# Fitting a nanobody to an SCP2 domain-containing protein

A phenylalanine in a loop near the end of the chain gave this site a broad aromatic surface, beside a helical patch rich in leucine. The target was an SCP2 domain-containing protein from Pullulanibacillus, possibly represented here by a single domain.

Target sequence: MLIEASKEFVDVLAKKTVFEPLYKKRNIVVALKCENEETWIAFHEGQCSILTEKPDTVDVQVAGKATSLRALMDGSERLMLLEAEGRLELNGHLQDLLALESLFLLTGKHSTLFKH

Starting nanobody: QVQLVESGGGLVQAGGSLRLSCAASGRIDGIIAAGWFRQAPGKEREFVAVVIWEGGSTDYAHSVKGRFTISRDNAKNTVYLQMNSLKPEDTAVYYCAVRALTSGGYTDDYWGQGTQVTVSS

A model of the two together, with the target as the first chain:
């Protein structure tokens, strides 16, 4: 679940230059974690990729039930609201969390604006 | 709960210009992105242009790049499409679409009813 959603997310960002201004200046590693799965997404020098091994450091962590992570990554619900409702646990600087929120809201599979 | 109304379509001669507007109304907490799509008779709907509300980043279909400009007015929840150097091939029904936050923290995509653009030679 997380790995497939993460691959789709990274693929959309790589194919659509319109999103670059939201992440191109960020050099961070994001960890996404649910019950039995963890994935890592690296933003580095204007590129976005999935790490195949656990990194030494993580700048942003997002953890919760698989259903909560699906709502986030599908772009159907806001990251900060999911945290406020106790459905996700977040760690990281606010600016990085808000940028990540924007990216999921824009790239999620519920949006047709960027899939053609 | 969210309604989009397109306007500004019509008949124009090749080489002319039109400006489309799309006003979003209803219970909107914020617009995330907006775009224009078009559908010519017998063809599938195709992407024309998109703008990301935060920061104003834009993208265009190759066929309209350099001729069409998407813009927005945040205060009016309105997106525009300036169409210059129009060609008969641009004839289509133009639809706006908006990805918006509504009350309760949910997001969804909304579509207008369409406005006809006809470019005569």

All structures and outcomes came from computational assessment of the interface, and none from experiment. Residues are numbered sequentially along each chain, without an antibody numbering scheme.

At the start, the binder's CDR1 and CDR2 loops met that phenylalanine, F114, and the helical patch, while CDR3 ran along the target loops around G75 and S111. Each round made a replacement in the working design, the best one up to that point.

## Round 1: A34S

Binder A34, in CDR1, only grazed target L113. With serine there, the design scored about level with the working design, and alanine stayed. Serine also just brushed L113, and although binder A97 now rested against that leucine, the added hydroxyl apparently found no target partner.

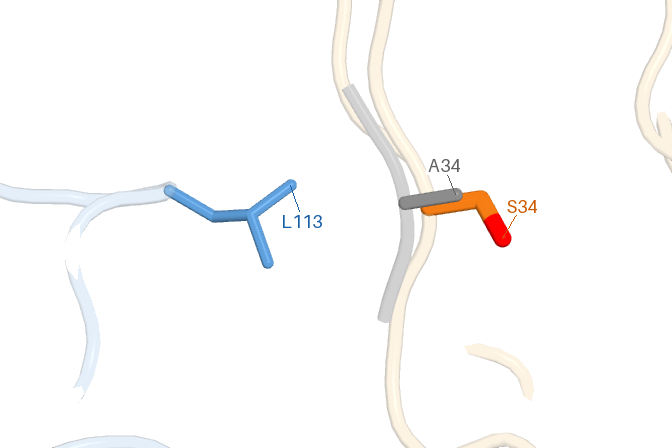
A34S beside target L113, with the old side chain in gray, the new one in orange and the target in blue. Only one of the repeated predictions is pictured each time, with dashes for its possible hydrogen bonds; the text counts only contacts that most of the models share.

## Round 2: S57R

In CDR2, binder S57 lay against target V18 and hydrogen-bonded to its backbone. Arginine made the design far less likely to bind, by the model. No reliable binding geometry emerged, perhaps because a long, charged side chain could not fit where serine had approached so closely.

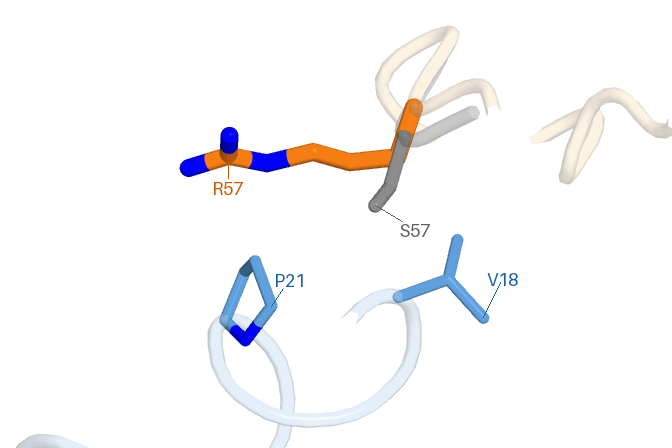
S57R with target V18 and P21.

## Round 3: S57V

The same serine, with its bond to the target V18 backbone, was changed to valine. This design came out behind in the prediction and could not be placed with confidence. Valine is much smaller than arginine, but both lack the hydroxyl, which may have helped to seat CDR2 at this stage.

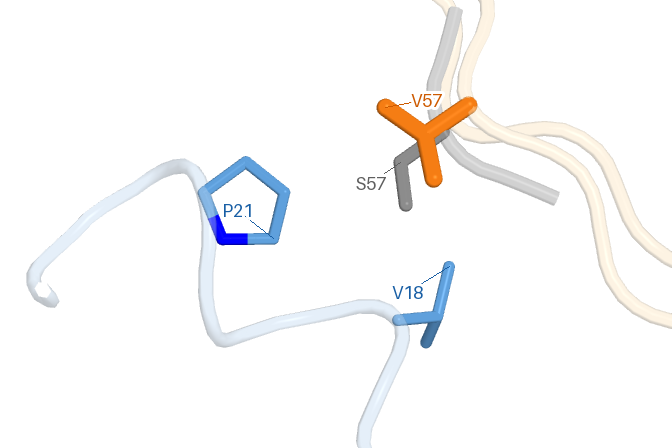
S57V with target V18 and P21.

## Round 4: G35A

Binder G35, in CDR1, scarcely reached target L113. Alanine left the prediction essentially unchanged and was not kept. Its methyl group did settle against L113, so there seemed to be room for it but little to gain.

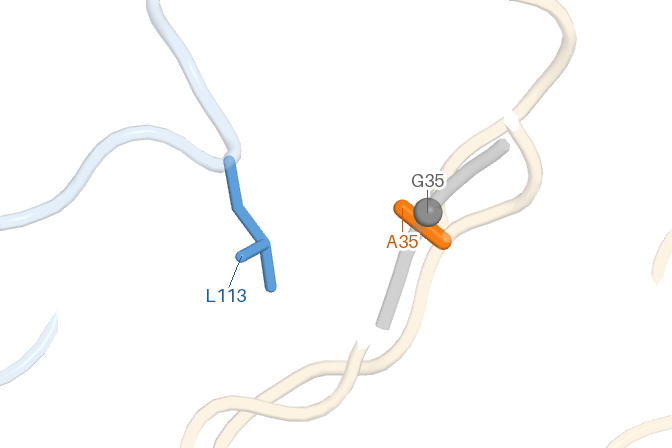
G35A beside target L113.

## Round 5: I52W

Binder I52, in CDR2, nestled among target V18, F19, L106 and F114. The tryptophan variant scored far below the working design. It had no dependable placement, suggesting that the double ring overfilled this hydrophobic hollow.

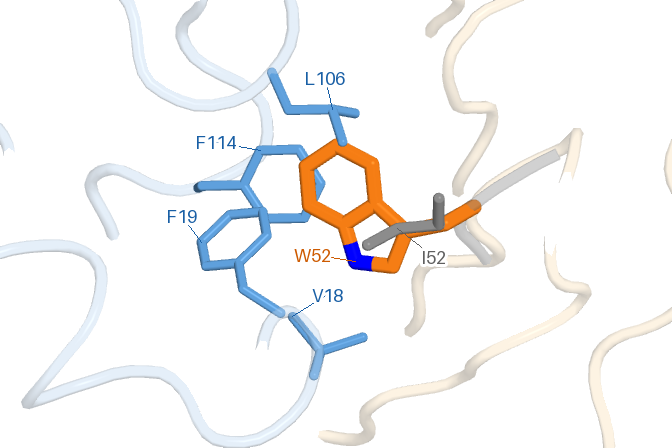
I52W laid onto the earlier design's pose, among target V18, F19, L106 and F114.

## Round 6: I52Y

Tyrosine was next to replace I52 within the same cluster of target side chains. It fell far behind in the prediction, again without a trustworthy complex. Together, the aromatic replacements suggested that the hollow suited a compact aliphatic group better than a large, flat ring.

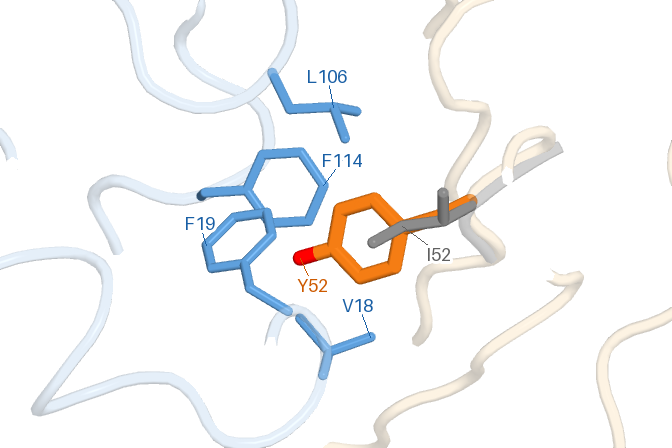
I52Y laid onto the earlier design's pose, among target V18, F19, L106 and F114.

## Round 7: T107S

In CDR3, binder T107 hydrogen-bonded to the backbone of target G75, paired its own backbone with that of S76, and leaned on L105. With serine, the design scored above its parent and became the working design.

Serine kept the G75 and S76 bonds, gave up the L105 contact, and bonded through its backbone to target H110. Nearby, binder G105 gained a backbone hydrogen bond with target R78. Removing the methyl group probably let CDR3 lie more closely along the target loop.

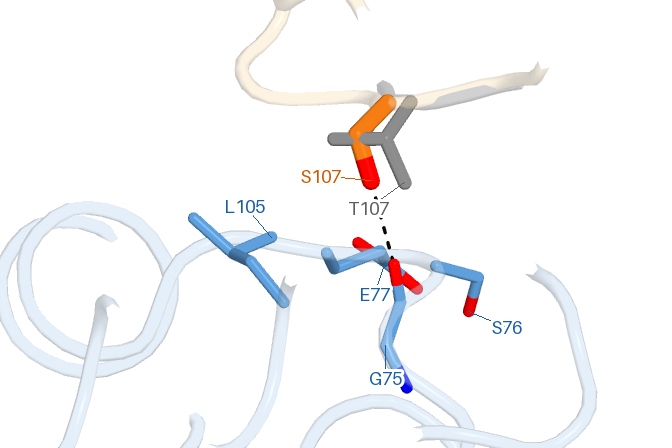
T107S with target G75, S76, E77 and L105.

## Round 8: S107F

Phenylalanine replaced the new binder S107, which was bonded to target G75, S76 and H110. By the model, binding became far less likely. The ring reached target L105, but those bonds disappeared, as did the contacts of binder L101, G105 and Y106 with target L105, R78 and E77, respectively. Its bulk seems to have displaced this stretch of CDR3.

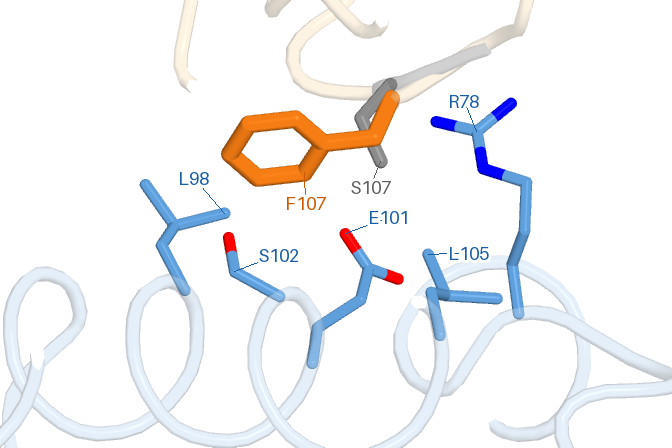
S107F with the old binder laid onto the new pose, near target R78, L98, E101, S102 and L105.

## Round 9: R99F

Binder R99, in CDR3, hydrogen-bonded to the backbone at target G75 and L105 and rested on S111. Phenylalanine put the design far behind in the prediction, with its position on the target uncertain. Arginine can donate hydrogen bonds to backbone carbonyls and a phenyl ring cannot, which likely accounted for the loss.

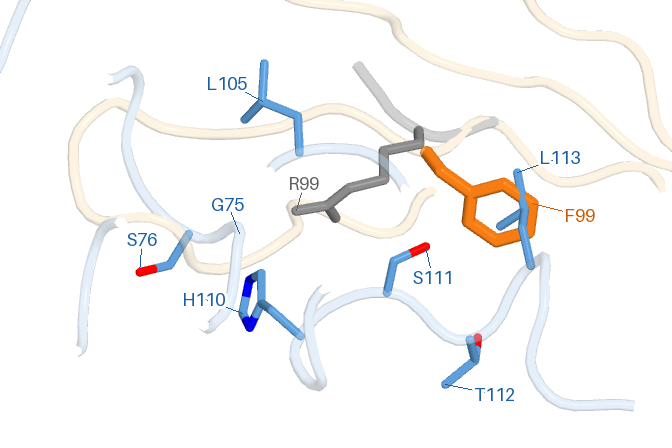
R99F laid onto the earlier design's pose, with target residues including G75, L105 and S111.

## Round 10: D108Q

In the working design, D108 of CDR3 formed a hydrogen bond with target H110. The glutamine variant scored below it. Q108 made no lasting contact with the target, and binder S107 also lost its bond to H110. The shorter, negatively charged aspartate may have held the histidine in place for its neighbour.

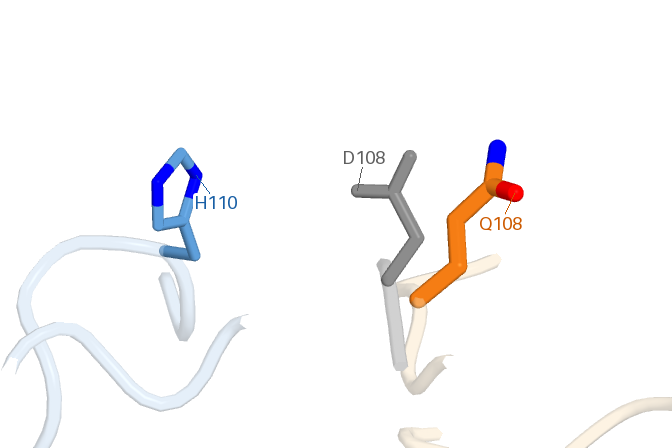
D108Q beside target H110.

## Round 11: A33E

Binder A33, in CDR1, sat against target F114. Glutamate came out far ahead in the prediction, making A33E+T107S the working design.

E33 touched target L106 as well as F114. Binder framework residues F37 and F47 closed onto F114, and binder E54 reached target L22. Meanwhile, binder I52 left F114, S57 lost its bond to the target V18 backbone, and binder D59 drew away from V18.

The longer side chain may have supplied packing through its methylene groups and encouraged F114 to settle against the framework. The contacts did not explain what, if anything, the charge contributed.

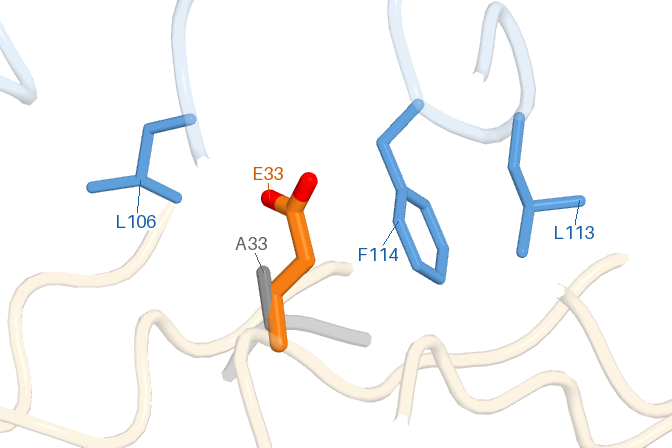
A33E with target L106, L113 and F114.

## Round 12: S107Y

Binder S107, still bonded to target G75, S76 and H110, was changed to tyrosine. The result scored far below the new working design and gave no convincing complex. As with phenylalanine, a ring was probably too large for a place where the backbones ran so close.

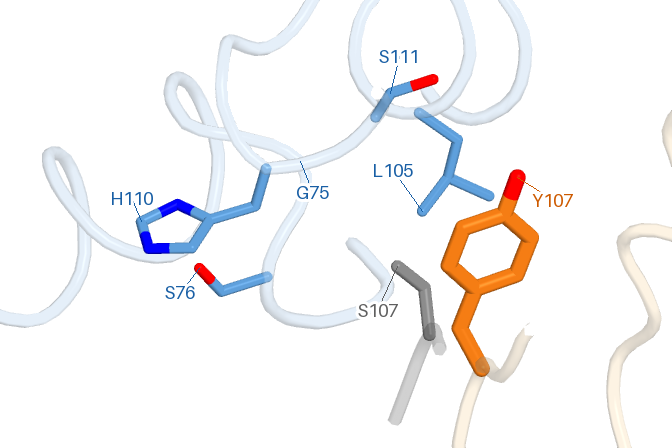
S107Y with target G75, S76, L105, H110 and S111.

## Round 13: S107T

This round restored the original threonine in place of the serine bonded to target G75, S76 and H110, leaving A33E as the only change from the start. The design was far less likely to bind, by the model, and its placement was unreliable. Threonine had been accommodated in the starting design, so the arrangement adopted with E33 may have depended on the smaller serine.

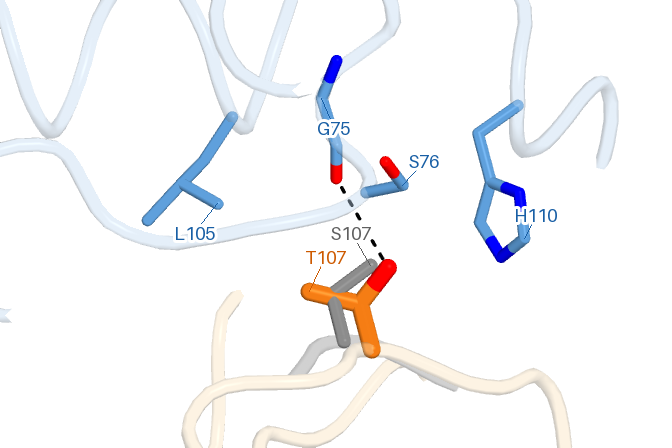
S107T with target G75, S76, L105 and H110.

## Round 14: G105Y

Binder G105, in CDR3, paired backbone to backbone with target R78. With tyrosine there, the design scored far below the working design. No well-defined complex was predicted. Glycine permits close approaches and unusual backbone angles, and the pairing may have needed either.

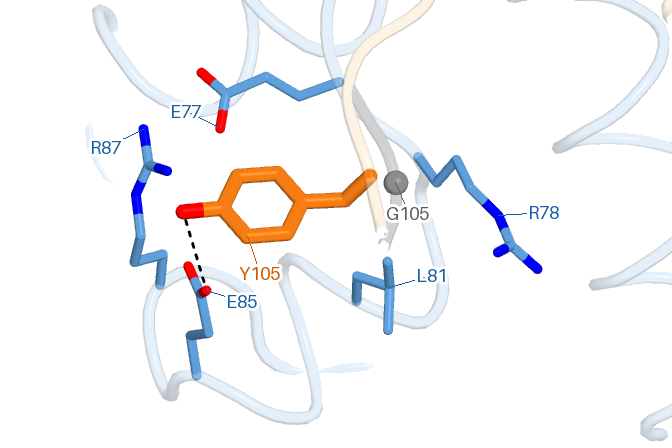
G105Y with target E77, R78, L81, E85 and R87.

## Round 15: D109N

Binder D109, in CDR3, hydrogen-bonded to target S111 and lay against L113. Asparagine, though nearly the same size, came out far behind in the prediction. With no reliable structure to inspect, a plausible inference was that the position needed the carboxylate's charge or its strength as a hydrogen-bond acceptor.

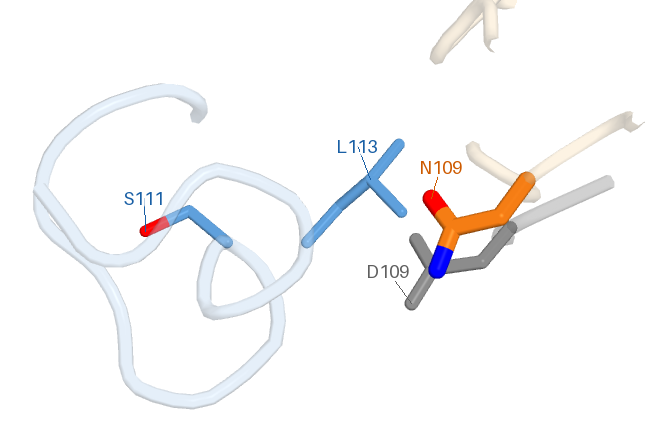
D109N with target S111 and L113.

## Round 16: S107N

Asparagine took the place of binder S107 beside its hydrogen-bond partners, target G75, S76 and H110. The model judged this design far less likely to bind. N107 kept the G75 and H110 bonds and pressed against H110, but the backbone pairing with S76 was gone. Binder G105 also parted from target R78, and Y106 from target E77 and L81. Even modest polar bulk apparently pushed the loop out of alignment.

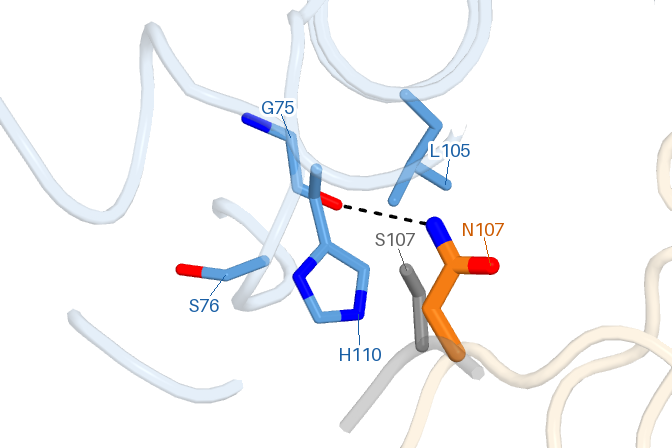
S107N with target G75, S76, L105 and H110.

## What the target wants from a binder

The best design overall was A33E+T107S, which scored far above the starting nanobody and had a confidently predicted interface.

Final nanobody: QVQLVESGGGLVQAGGSLRLSCAASGRIDGIIEAGWFRQAPGKEREFVAVVIWEGGSTDYAHSVKGRFTISRDNAKNTVYLQMNSLKPEDTAVYYCAVRALTSGGYSDDYWGQGTQVTVSS

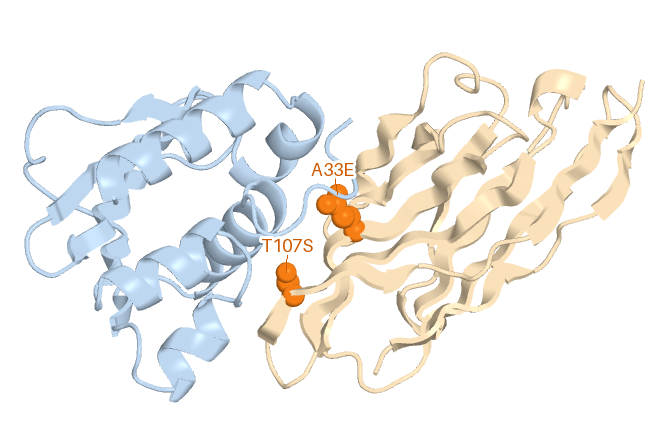
The whole final complex, with the target in pale blue, the binder in pale orange and the side chains of A33E+T107S as orange spheres.

The predictions favored a CDR3 lying close along the target backbone from G75 to R78, with glycine at binder position 105 and serine at 107. Around that stretch, they preferred arginine at 99 for hydrogen bonding to target L105 and S111, and aspartates at 108 and 109, facing H110 and S111.

On the hydrophobic side, they favored a compact isoleucine at binder position 52, against target V18, F19 and L106. Glutamate at 33 was favored in the company of S107, with binder F37, F47 and V50 gathered around target F114.

The model argued against large rings at binder positions 52, 99 and 105, every residue tried at 107 that was larger than serine, and amides in place of the CDR3 aspartates. Serine outperformed arginine and valine at 57, although that comparison preceded the loss of its hydrogen bond. Small additions at 34 and 35 brought no predicted benefit.